Student: The target is a G2/M phase-specific E3 ubiquitin-protein ligase-like protein from Malacalcyonacea.

Target sequence: MEVDRIFTPDFSEDGCRRREREELVIMHWRDYLQECEANCFANVSEPLVSLPMIMIFATGLEEEPPLGFHDKPTICIWEDVRPKSNTCAHILYLPLHNDKDDLSYEEFQEMMNDEILNSPTFGGP

Starting minibinder: SLSEEEKKEYIEILNRWLIEVGKAIKDFINFLKENPGVDEEKARKKARALLGRAKRALEFKKRIQ

Predicted structure:
């Protein structure tokens, strides 16, 4: 998947509990990208999030430039944050957990959808 | 490296997630039975996404065992 290739996770040192928690978040990120690409049968209870919308949320651009990004986009996994981005620095921030526990895929999906759909670009007036 | 207790903790978490994705797969199969007019390519893409969730969780589990 092209979006997965674009971003480089900023992982902690291998072999520790924090690194394994970060790996779980990246597993959810990859699953989320795959689900959004496949969202032709999504429940009508919520609007669909598309891969271009994720790209706009994370980088400010709908797709990778023809010559690629000069500075490769990164993913930072932090405690006690909701999904957010610094589109100038091309940094996507993802949550390590909700309060005390690792996020399930469904919790991760809900947080991503909420933040993307309510962002200034996609949120209503 | 992870302790044996930490490994058991993550295995339990991943087993729960595998159960959840199994339910999602079952629900999707039931959706297809109730909606025979859906586009086959789109249905295959969704099935691959759900199976991918299961595959990634299993690969993670294998790595930490």
């Amino acid at each position: 998947m092209e979006v997965d290739r674009i971003f480089t996770p900023d992982f902690s040192e291998d072999g520790c509990r924090r690194r394994e928690r970060e790996e779980l978040v990246i597993m959810h990120w990859r699953d989320y990208l795959q689900e959004c690409e496949a969202n032709c049968f999504a429940n009508v209870s919520e609007p669909l999030v598309s891969l271009p919308m994720i790209m706009i949320f994370a980088t400010g651009l709908e797709e990778e430039p023809p010559l690629g990004f000069h500075d490769k986009p990164t993913i930072c996994i932090w405690e006690d944050v909701r999904p957010k981005s610094n589109t100038c620095a091309h940094i996507l921030y993802l949550p390590l957990h909700n309060d005390k526990d690792d996020l399930s895929y469904e919790e991760f999906q809900e947080m991503m959808n909420d933040e993307i759909l309510n962002s200034p670009t996609f949120g209503g007036p | 490296s992870l302790s044996e207790e930490e490994k058991k903790e993550y295995i339990e978490i991943l087993n729960r997630w595998l159960i959840e994705v199994g339910k999602a797969i079952k629900d999707f199969i039931n959706f297809l039975k109730e909606n025979p007019g859906v586009d086959e390519e789109k249905a295959r893409k969704k099935a691959r996404a759900l199976l991918g969730r299961a595959k990634r969780a299993l690969e993670f589990k294998k790595r930490i065992q």

Tutor: Every structure and outcome here is a computational prediction, judged at the binding interface, rather than a measurement.

Student: In the model, do the binder mutations Glu9→Asp and Gly52→Lys tighten or loosen the complex?

Tutor: They loosen the modelled complex greatly. Glu9, in the first helix, forms a salt bridge with target Arg17, while Gly52, in the second, grazes target Asp31 and Gln34. The mutant has no reliable pose. A shorter acid might miss the arginine, or lysine might crowd the interface, but the two effects cannot be separated. The starting design remains the incumbent.

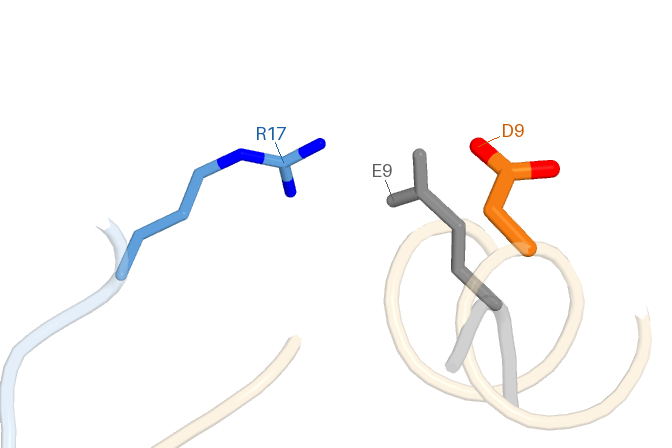
Glu9→Asp beside target Arg17, overlaid on the earlier pose, with the old side chain gray, the new one orange and target residues blue. Here and below, any dashes link polar atoms that lie close in one sampled model; only those that persist from model to model count as bonds in the text.

Student: In what direction, if any, would Asp39→His move binding?

Tutor: Sharply downward, the prediction says. Asp39 lies in the loop between the binder's helices and has no lasting contact with the target. Contacts therefore do not explain why the mutant cannot be placed with confidence.

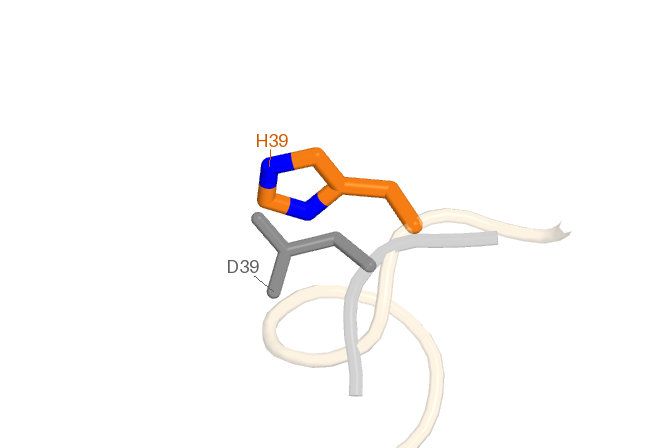
Asp39→His on the earlier pose, with no target residue close enough to draw.

Student: Are Phe31→Tyr and Ala43→Glu together expected to be affinity-enhancing or affinity-reducing?

Tutor: Expected to be strongly reducing. Phe31 in the first helix rests against target Phe41, which Ala43 in the second just brushes. Both mutations bring polar groups toward that ring, which may be unfavorable, but no dependable complex emerges to show it.

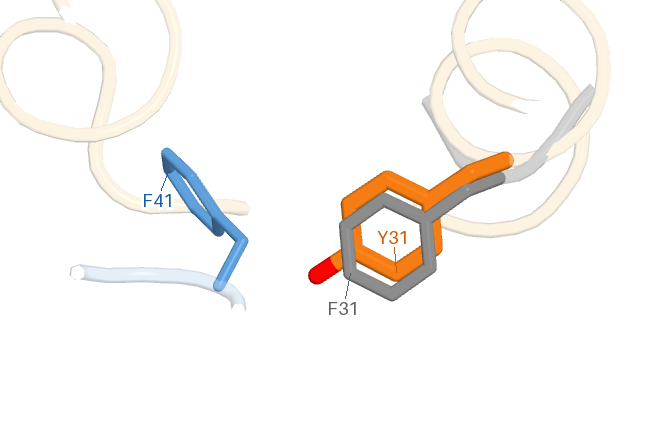
Phe31→Tyr near target Phe41, overlaid on the earlier pose.

Student: Is predicted binding gained or reduced with Glu6→His and Ala43→Gly?

Tutor: Much reduced in the prediction, and the pose is uncertain. Glu6 and Ala43 only skim target Arg17 and Phe41, respectively. Histidine removes a negative charge near the arginine, and glycine tends to destabilize helices, so either could contribute.

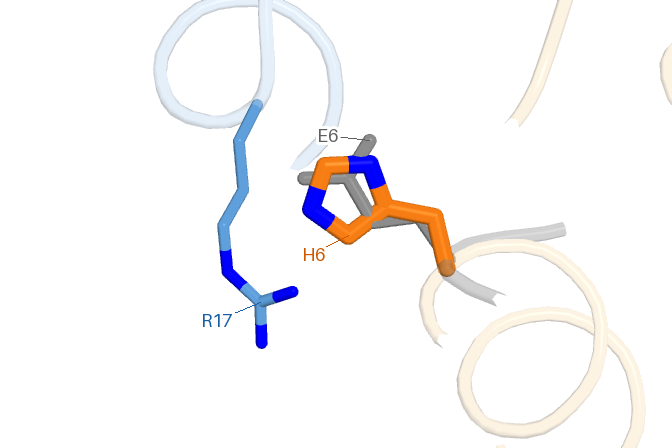
Glu6→His near target Arg17, overlaid on the earlier pose.

Student: Does Arg48→Lys make the modelled complex tighter or looser?

Tutor: Looser, in the model. Arg48, in the second helix, hardly meets target Gln34, and lysine keeps its charge, yet the mutant's placement becomes doubtful. So faint a contact offers little explanation.

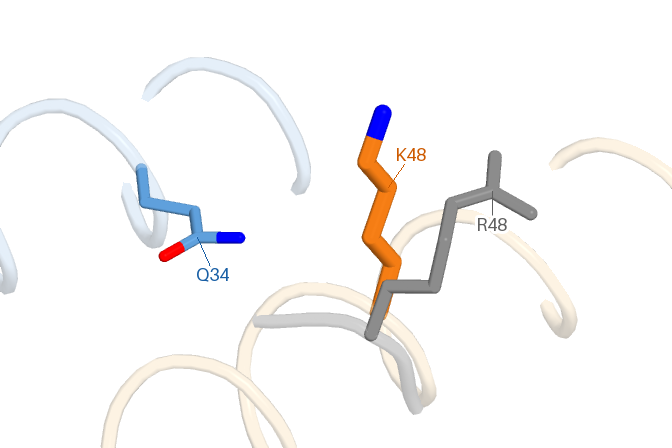
Arg48→Lys near target Gln34, overlaid on the earlier pose.

Student: Which way, if at all, would Trp17→Lys move binding?

Tutor: Upward, by a large predicted margin. Trp17, in the first helix, lies against target Leu24, Met27, His28 and Ser104. Lysine keeps the Met27 and His28 contacts and adds a salt bridge to target Asp31, while binder Leu14 comes to rest on Met27. A slender chain with a positive tip probably suits this acid-bordered patch better than a bulky ring. This mutant becomes the incumbent.

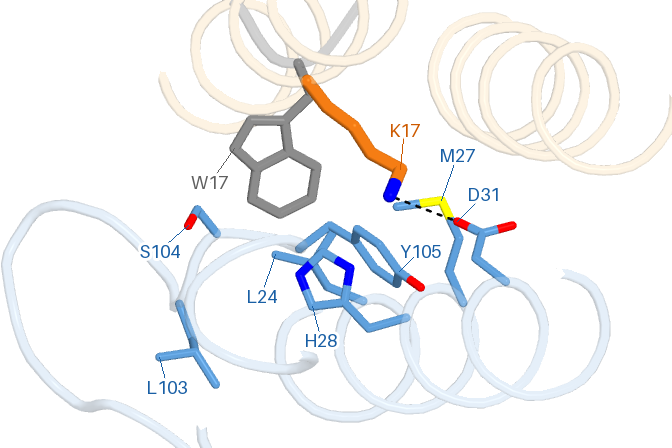
Trp17→Lys among target Leu24, Met27, His28, Asp31 and Ser104.

Student: Should we expect Lys45→Tyr to enhance or reduce affinity?

Tutor: Expect a large reduction. Lys45, in the second helix, leans on target Ala38, and with tyrosine the model finds no convincing arrangement. A rigid ring may fit poorly here, or the positive charge may be missed near the target's acids.

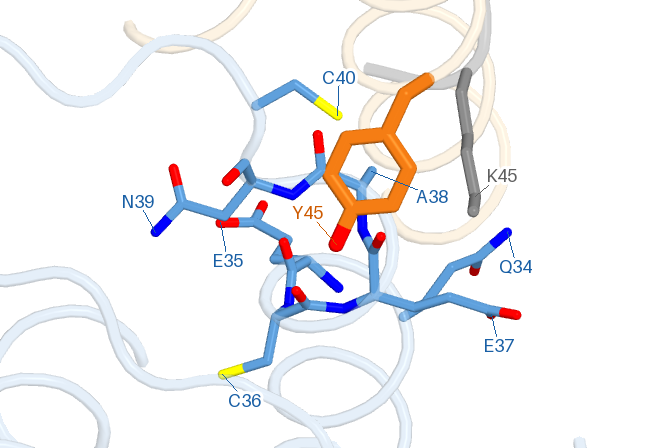
Lys45→Tyr beside the target stretch from Gln34 to Cys40, overlaid on the earlier pose.

Student: With Glu9→Gln and Arg63→His, is binding gained or reduced?

Tutor: Reduced, as predicted. In the incumbent, Glu9 forms a salt bridge with target Arg17, and Arg63, near the binder's end, forms one with target Glu20. Gln9 makes only a glancing contact, and His63 manages a hydrogen bond to Glu20. Losing the charge pairs is the likely cost, though each one's share is unknown.

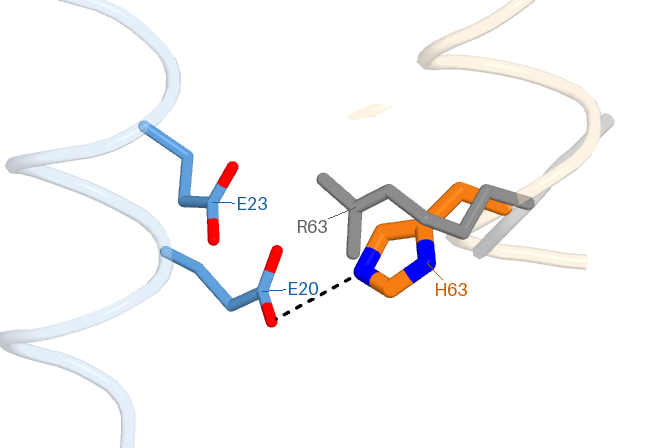
Arg63→His with target Glu20 and Glu23.

Student: In the model, does Arg56→Leu tighten or loosen the complex?

Tutor: It loosens the modelled complex considerably. Arg56, in the second helix, lies along target Met27 and Arg30, forms a salt bridge with Asp31 and hydrogen-bonds to Gln34. Leucine retains only Met27. A new contact between binder Ile13 and target Leu24 apparently cannot make up for the lost polar interactions.

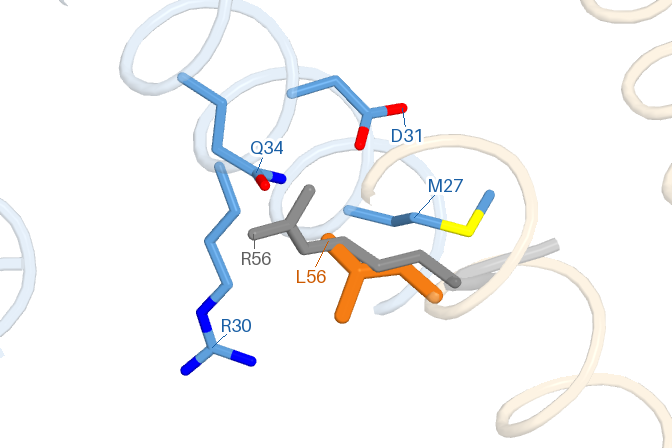
Arg56→Leu with target Met27, Arg30, Asp31 and Gln34.

Student: Where would Glu6→Tyr take binding?

Tutor: Downward, by the prediction. The incumbent's Glu6, early in the first helix, sits against target Arg17. The mutant adopts a different pose, with Tyr6 on target Phe41, so that contact reflects a rearranged complex. An acid seems the better neighbor for the arginine.

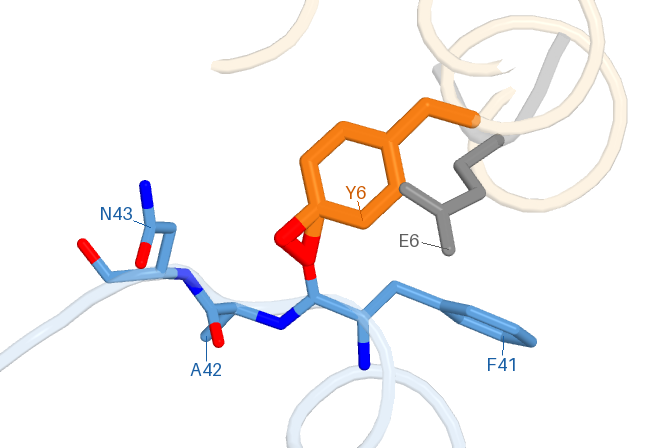
Glu6→Tyr near target Phe41, Ala42 and Asn43, with the old binder laid onto the new pose.

Student: Is the pair Leu14→Lys and Asp39→Asn expected to enhance or reduce affinity?

Tutor: Expected to reduce it greatly, with no trustworthy pose. Leu14 makes a nonpolar contact with target Met27, where a charge could be unwelcome. But Asp39, though it only grazes target Phe41, already fared badly as histidine, so either mutation may be responsible.

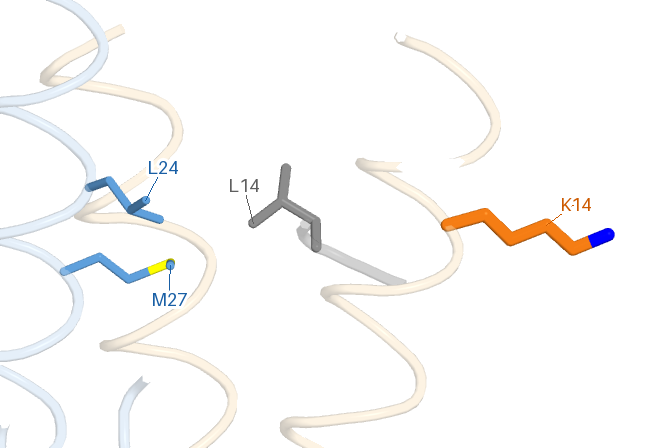
Leu14→Lys near target Leu24 and Met27, overlaid on the earlier pose.

Student: Is binding gained or reduced with Lys42→Arg and Arg53→Tyr?

Tutor: Heavily reduced in the prediction. Lys42 touches target Cys40 and Phe41. Arg53, midway along the second helix, contacts target Asp31, Glu35 and Tyr105, with salt bridges to Glu35 and Glu106. The mutant's pose is unreliable. Removing the charge from that acidic cluster is a plausible cause, but it is not isolated.

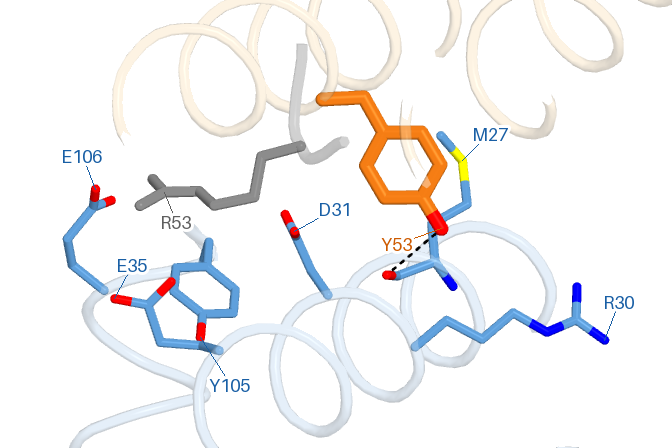
Arg53→Tyr with target Asp31, Glu35, Tyr105 and Glu106.

Student: Does Ala43→Met tighten or loosen the modelled complex?

Tutor: Neither; the predicted strength is about the same. Alanine just brushes target Phe41. Methionine reaches target Cys40, while binder Lys42 loses its contact with Phe41, so the changes may cancel. The incumbent stays.

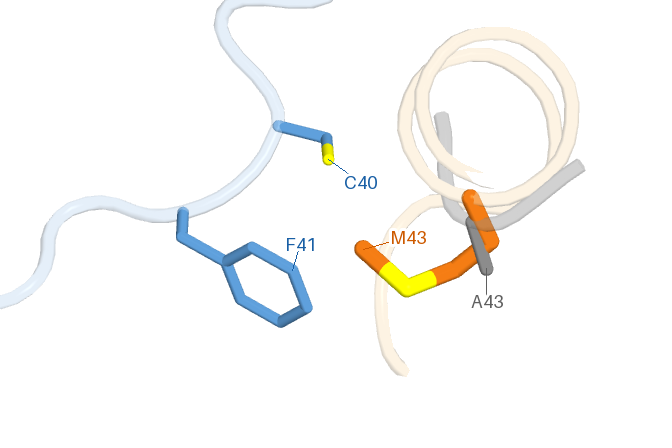
Ala43→Met beside target Cys40 and Phe41.

Student: In what direction, if any, would Glu6→Trp and Arg53→Asn move binding?

Tutor: Steeply downward in the model, which settles on no credible pose. Tryptophan replaces the acid beside target Arg17, and short, neutral asparagine cannot reproduce Arg53's salt bridges to target Glu35 and Glu106. Either loss could matter.

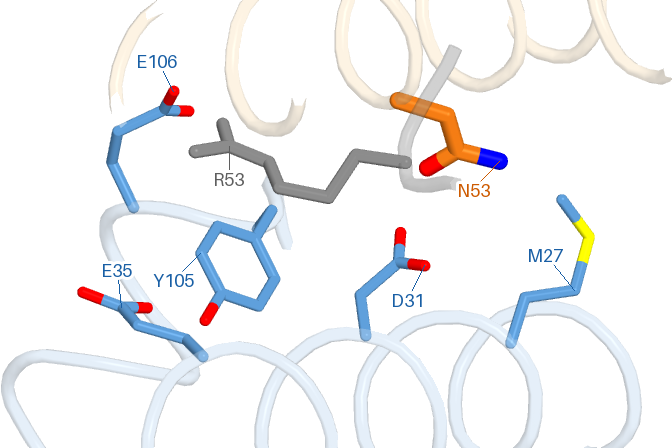
Arg53→Asn with target Asp31, Glu35, Tyr105 and Glu106.

Student: Are Glu6→Trp and Phe60→Ile expected to be enhancing or reducing?

Tutor: Expected to be strongly reducing. Phe60, late in the second helix, covers target Glu23, Leu24 and Met27, and branched isoleucine may cover them less well. However, the mutant's placement is uncertain, and Glu6 has again become aromatic beside target Arg17, so isoleucine cannot be singled out.

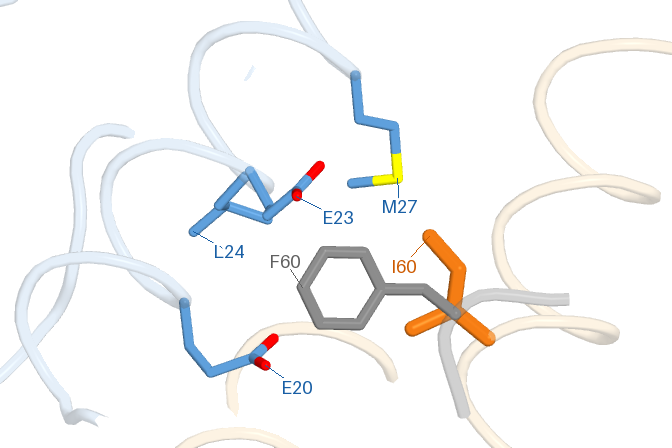
Phe60→Ile near target Glu23, Leu24 and Met27, overlaid on the earlier pose.

Student: Does Arg56→Phe bring a gain or a reduction in binding?

Tutor: A large predicted reduction. The ring keeps contact with target Met27, Arg30 and Gln34, and binder Ile13 meets target Leu24. But the salt bridge to Asp31 and the hydrogen bond to Gln34 are gone. As with leucine, nonpolar contact seems a poor substitute.

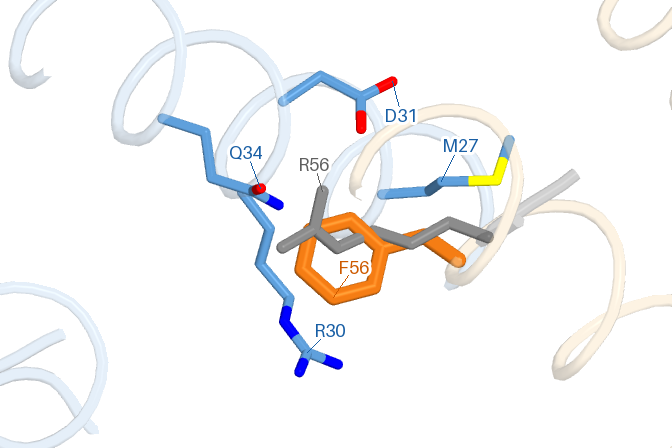
Arg56→Phe with target Met27, Arg30, Asp31 and Gln34.

Student: In the model, is the complex tighter or looser with Phe60→Met?

Tutor: Neither; modelled binding is essentially unchanged. Methionine keeps target Glu23 and Met27 but lets go of Leu24. Binder Ile13 picks up Leu24, binder Leu2 meets target Cys16, and binder Tyr10 hydrogen-bonds to the backbone of target Glu20. These adjustments may offset the loss, but the incumbent keeps its phenylalanine.

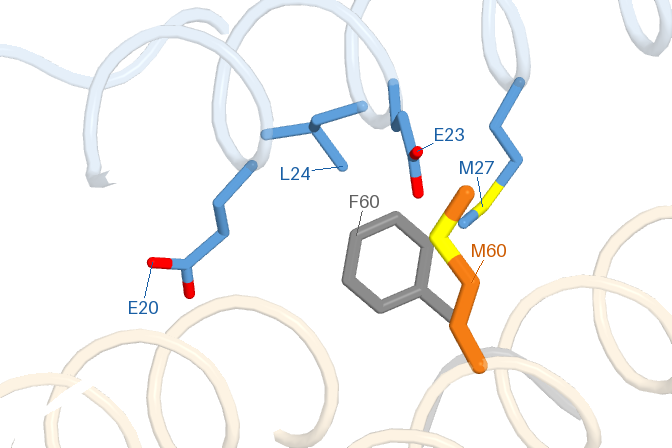
Phe60→Met with target Glu20, Glu23, Leu24 and Met27.

Student: Which way, if at all, would Asn30→Asp and Arg48→Gln move binding?

Tutor: Upward, the prediction says. Binder position 30, in the first helix, has no persistent target contact before or after. Arg48 scarcely reaches target Gln34, whereas Gln48 makes a hydrogen bond with it involving the backbone. Binder Lys42 slips off target Phe41. The new bond may help, but neither mutation appears alone, so the credit stays with the pair. Both enter the new incumbent, alongside Lys17.

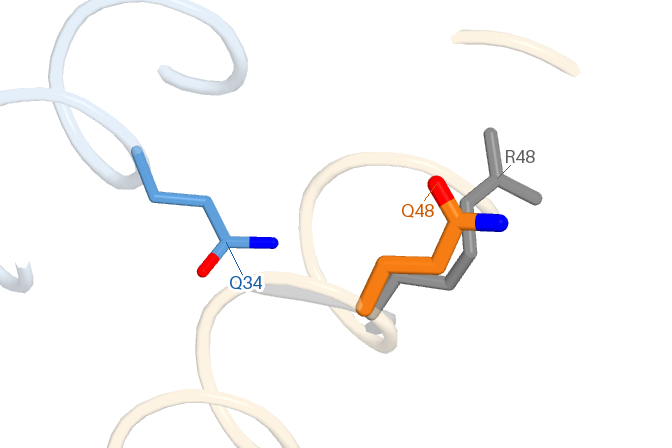
Arg48→Gln beside target Gln34.

Student: Are Phe31→Leu and Arg56→His expected to enhance or reduce affinity?

Tutor: Expected to reduce it. The incumbent's Phe31 rests on target Asn43, while leucine meets target Phe41. His56 keeps target Met27 and hydrogen-bonds to Asp31, but gives up the salt bridge, the Arg30 contact and the bond to Gln34. Binder Gln48 loses its bond to Gln34 too. This fits the other replacements of Arg56, though Leu31 may contribute.

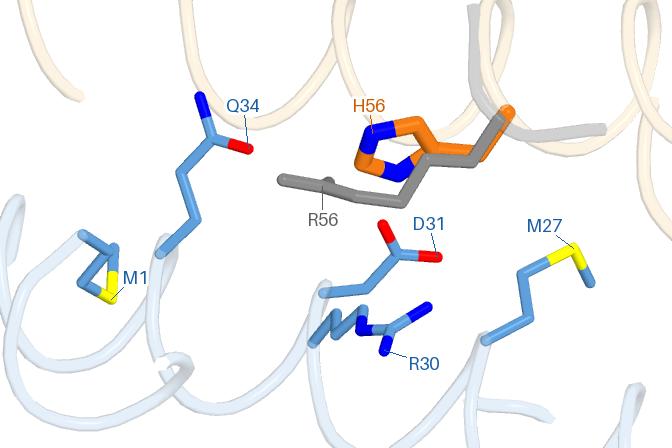
Arg56→His with target Met27, Arg30, Asp31 and Gln34.

Student: Which design is best overall?

Tutor: The incumbent carrying Trp17→Lys, Asn30→Asp and Arg48→Gln. It is predicted to bind far better than the start, with a confidently modelled interface.

Final sequence: SLSEEEKKEYIEILNRKLIEVGKAIKDFIDFLKENPGVDEEKARKKAQALLGRAKRALEFKKRIQ

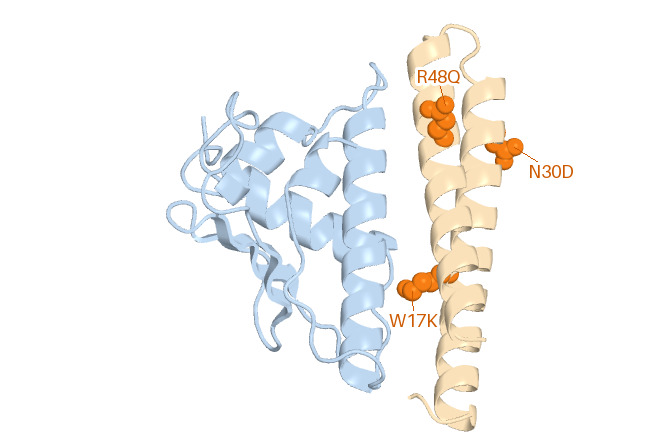
The whole final complex, target pale blue and binder pale orange, with side chains that differ from the start as orange spheres.

Student: What does this target want from a binder?

Tutor: The predictions favor long, positive side chains facing its acids. The clearest case is binder Arg56, which pairs with target Asp31 and hydrogen-bonds to Gln34. Lysine is much preferred to tryptophan at binder position 17. In the final complex it lies on target Met27 and His28, hydrogen-bonds to His28 and the Leu103 backbone, and pairs with Asp102 instead of Asp31. Binder Lys46, Arg53 and Arg63 pair with target Glu35, Glu106 and Glu20, respectively, though none is mutated alone. Target Arg17 calls for the opposite charge, supplied by binder Glu6 and Glu9.

Between these charges, the models favor nonpolar cover for target Leu24 and Met27, from binder Tyr10, Leu14 and Phe60, with methionine tolerated at 60. Further along, they favor binder Lys45 against target Ala38, and Gln48 beside target Gln34, in combination with binder Asp30.

They disfavor neutral replacements for binder Arg56, aromatic rings at binder positions 6 and 45, and mutants that give up the Arg53 or Arg63 salt bridges. Even lightly engaged positions call for care, since Asp39→His and Arg48→Lys each lower predicted binding.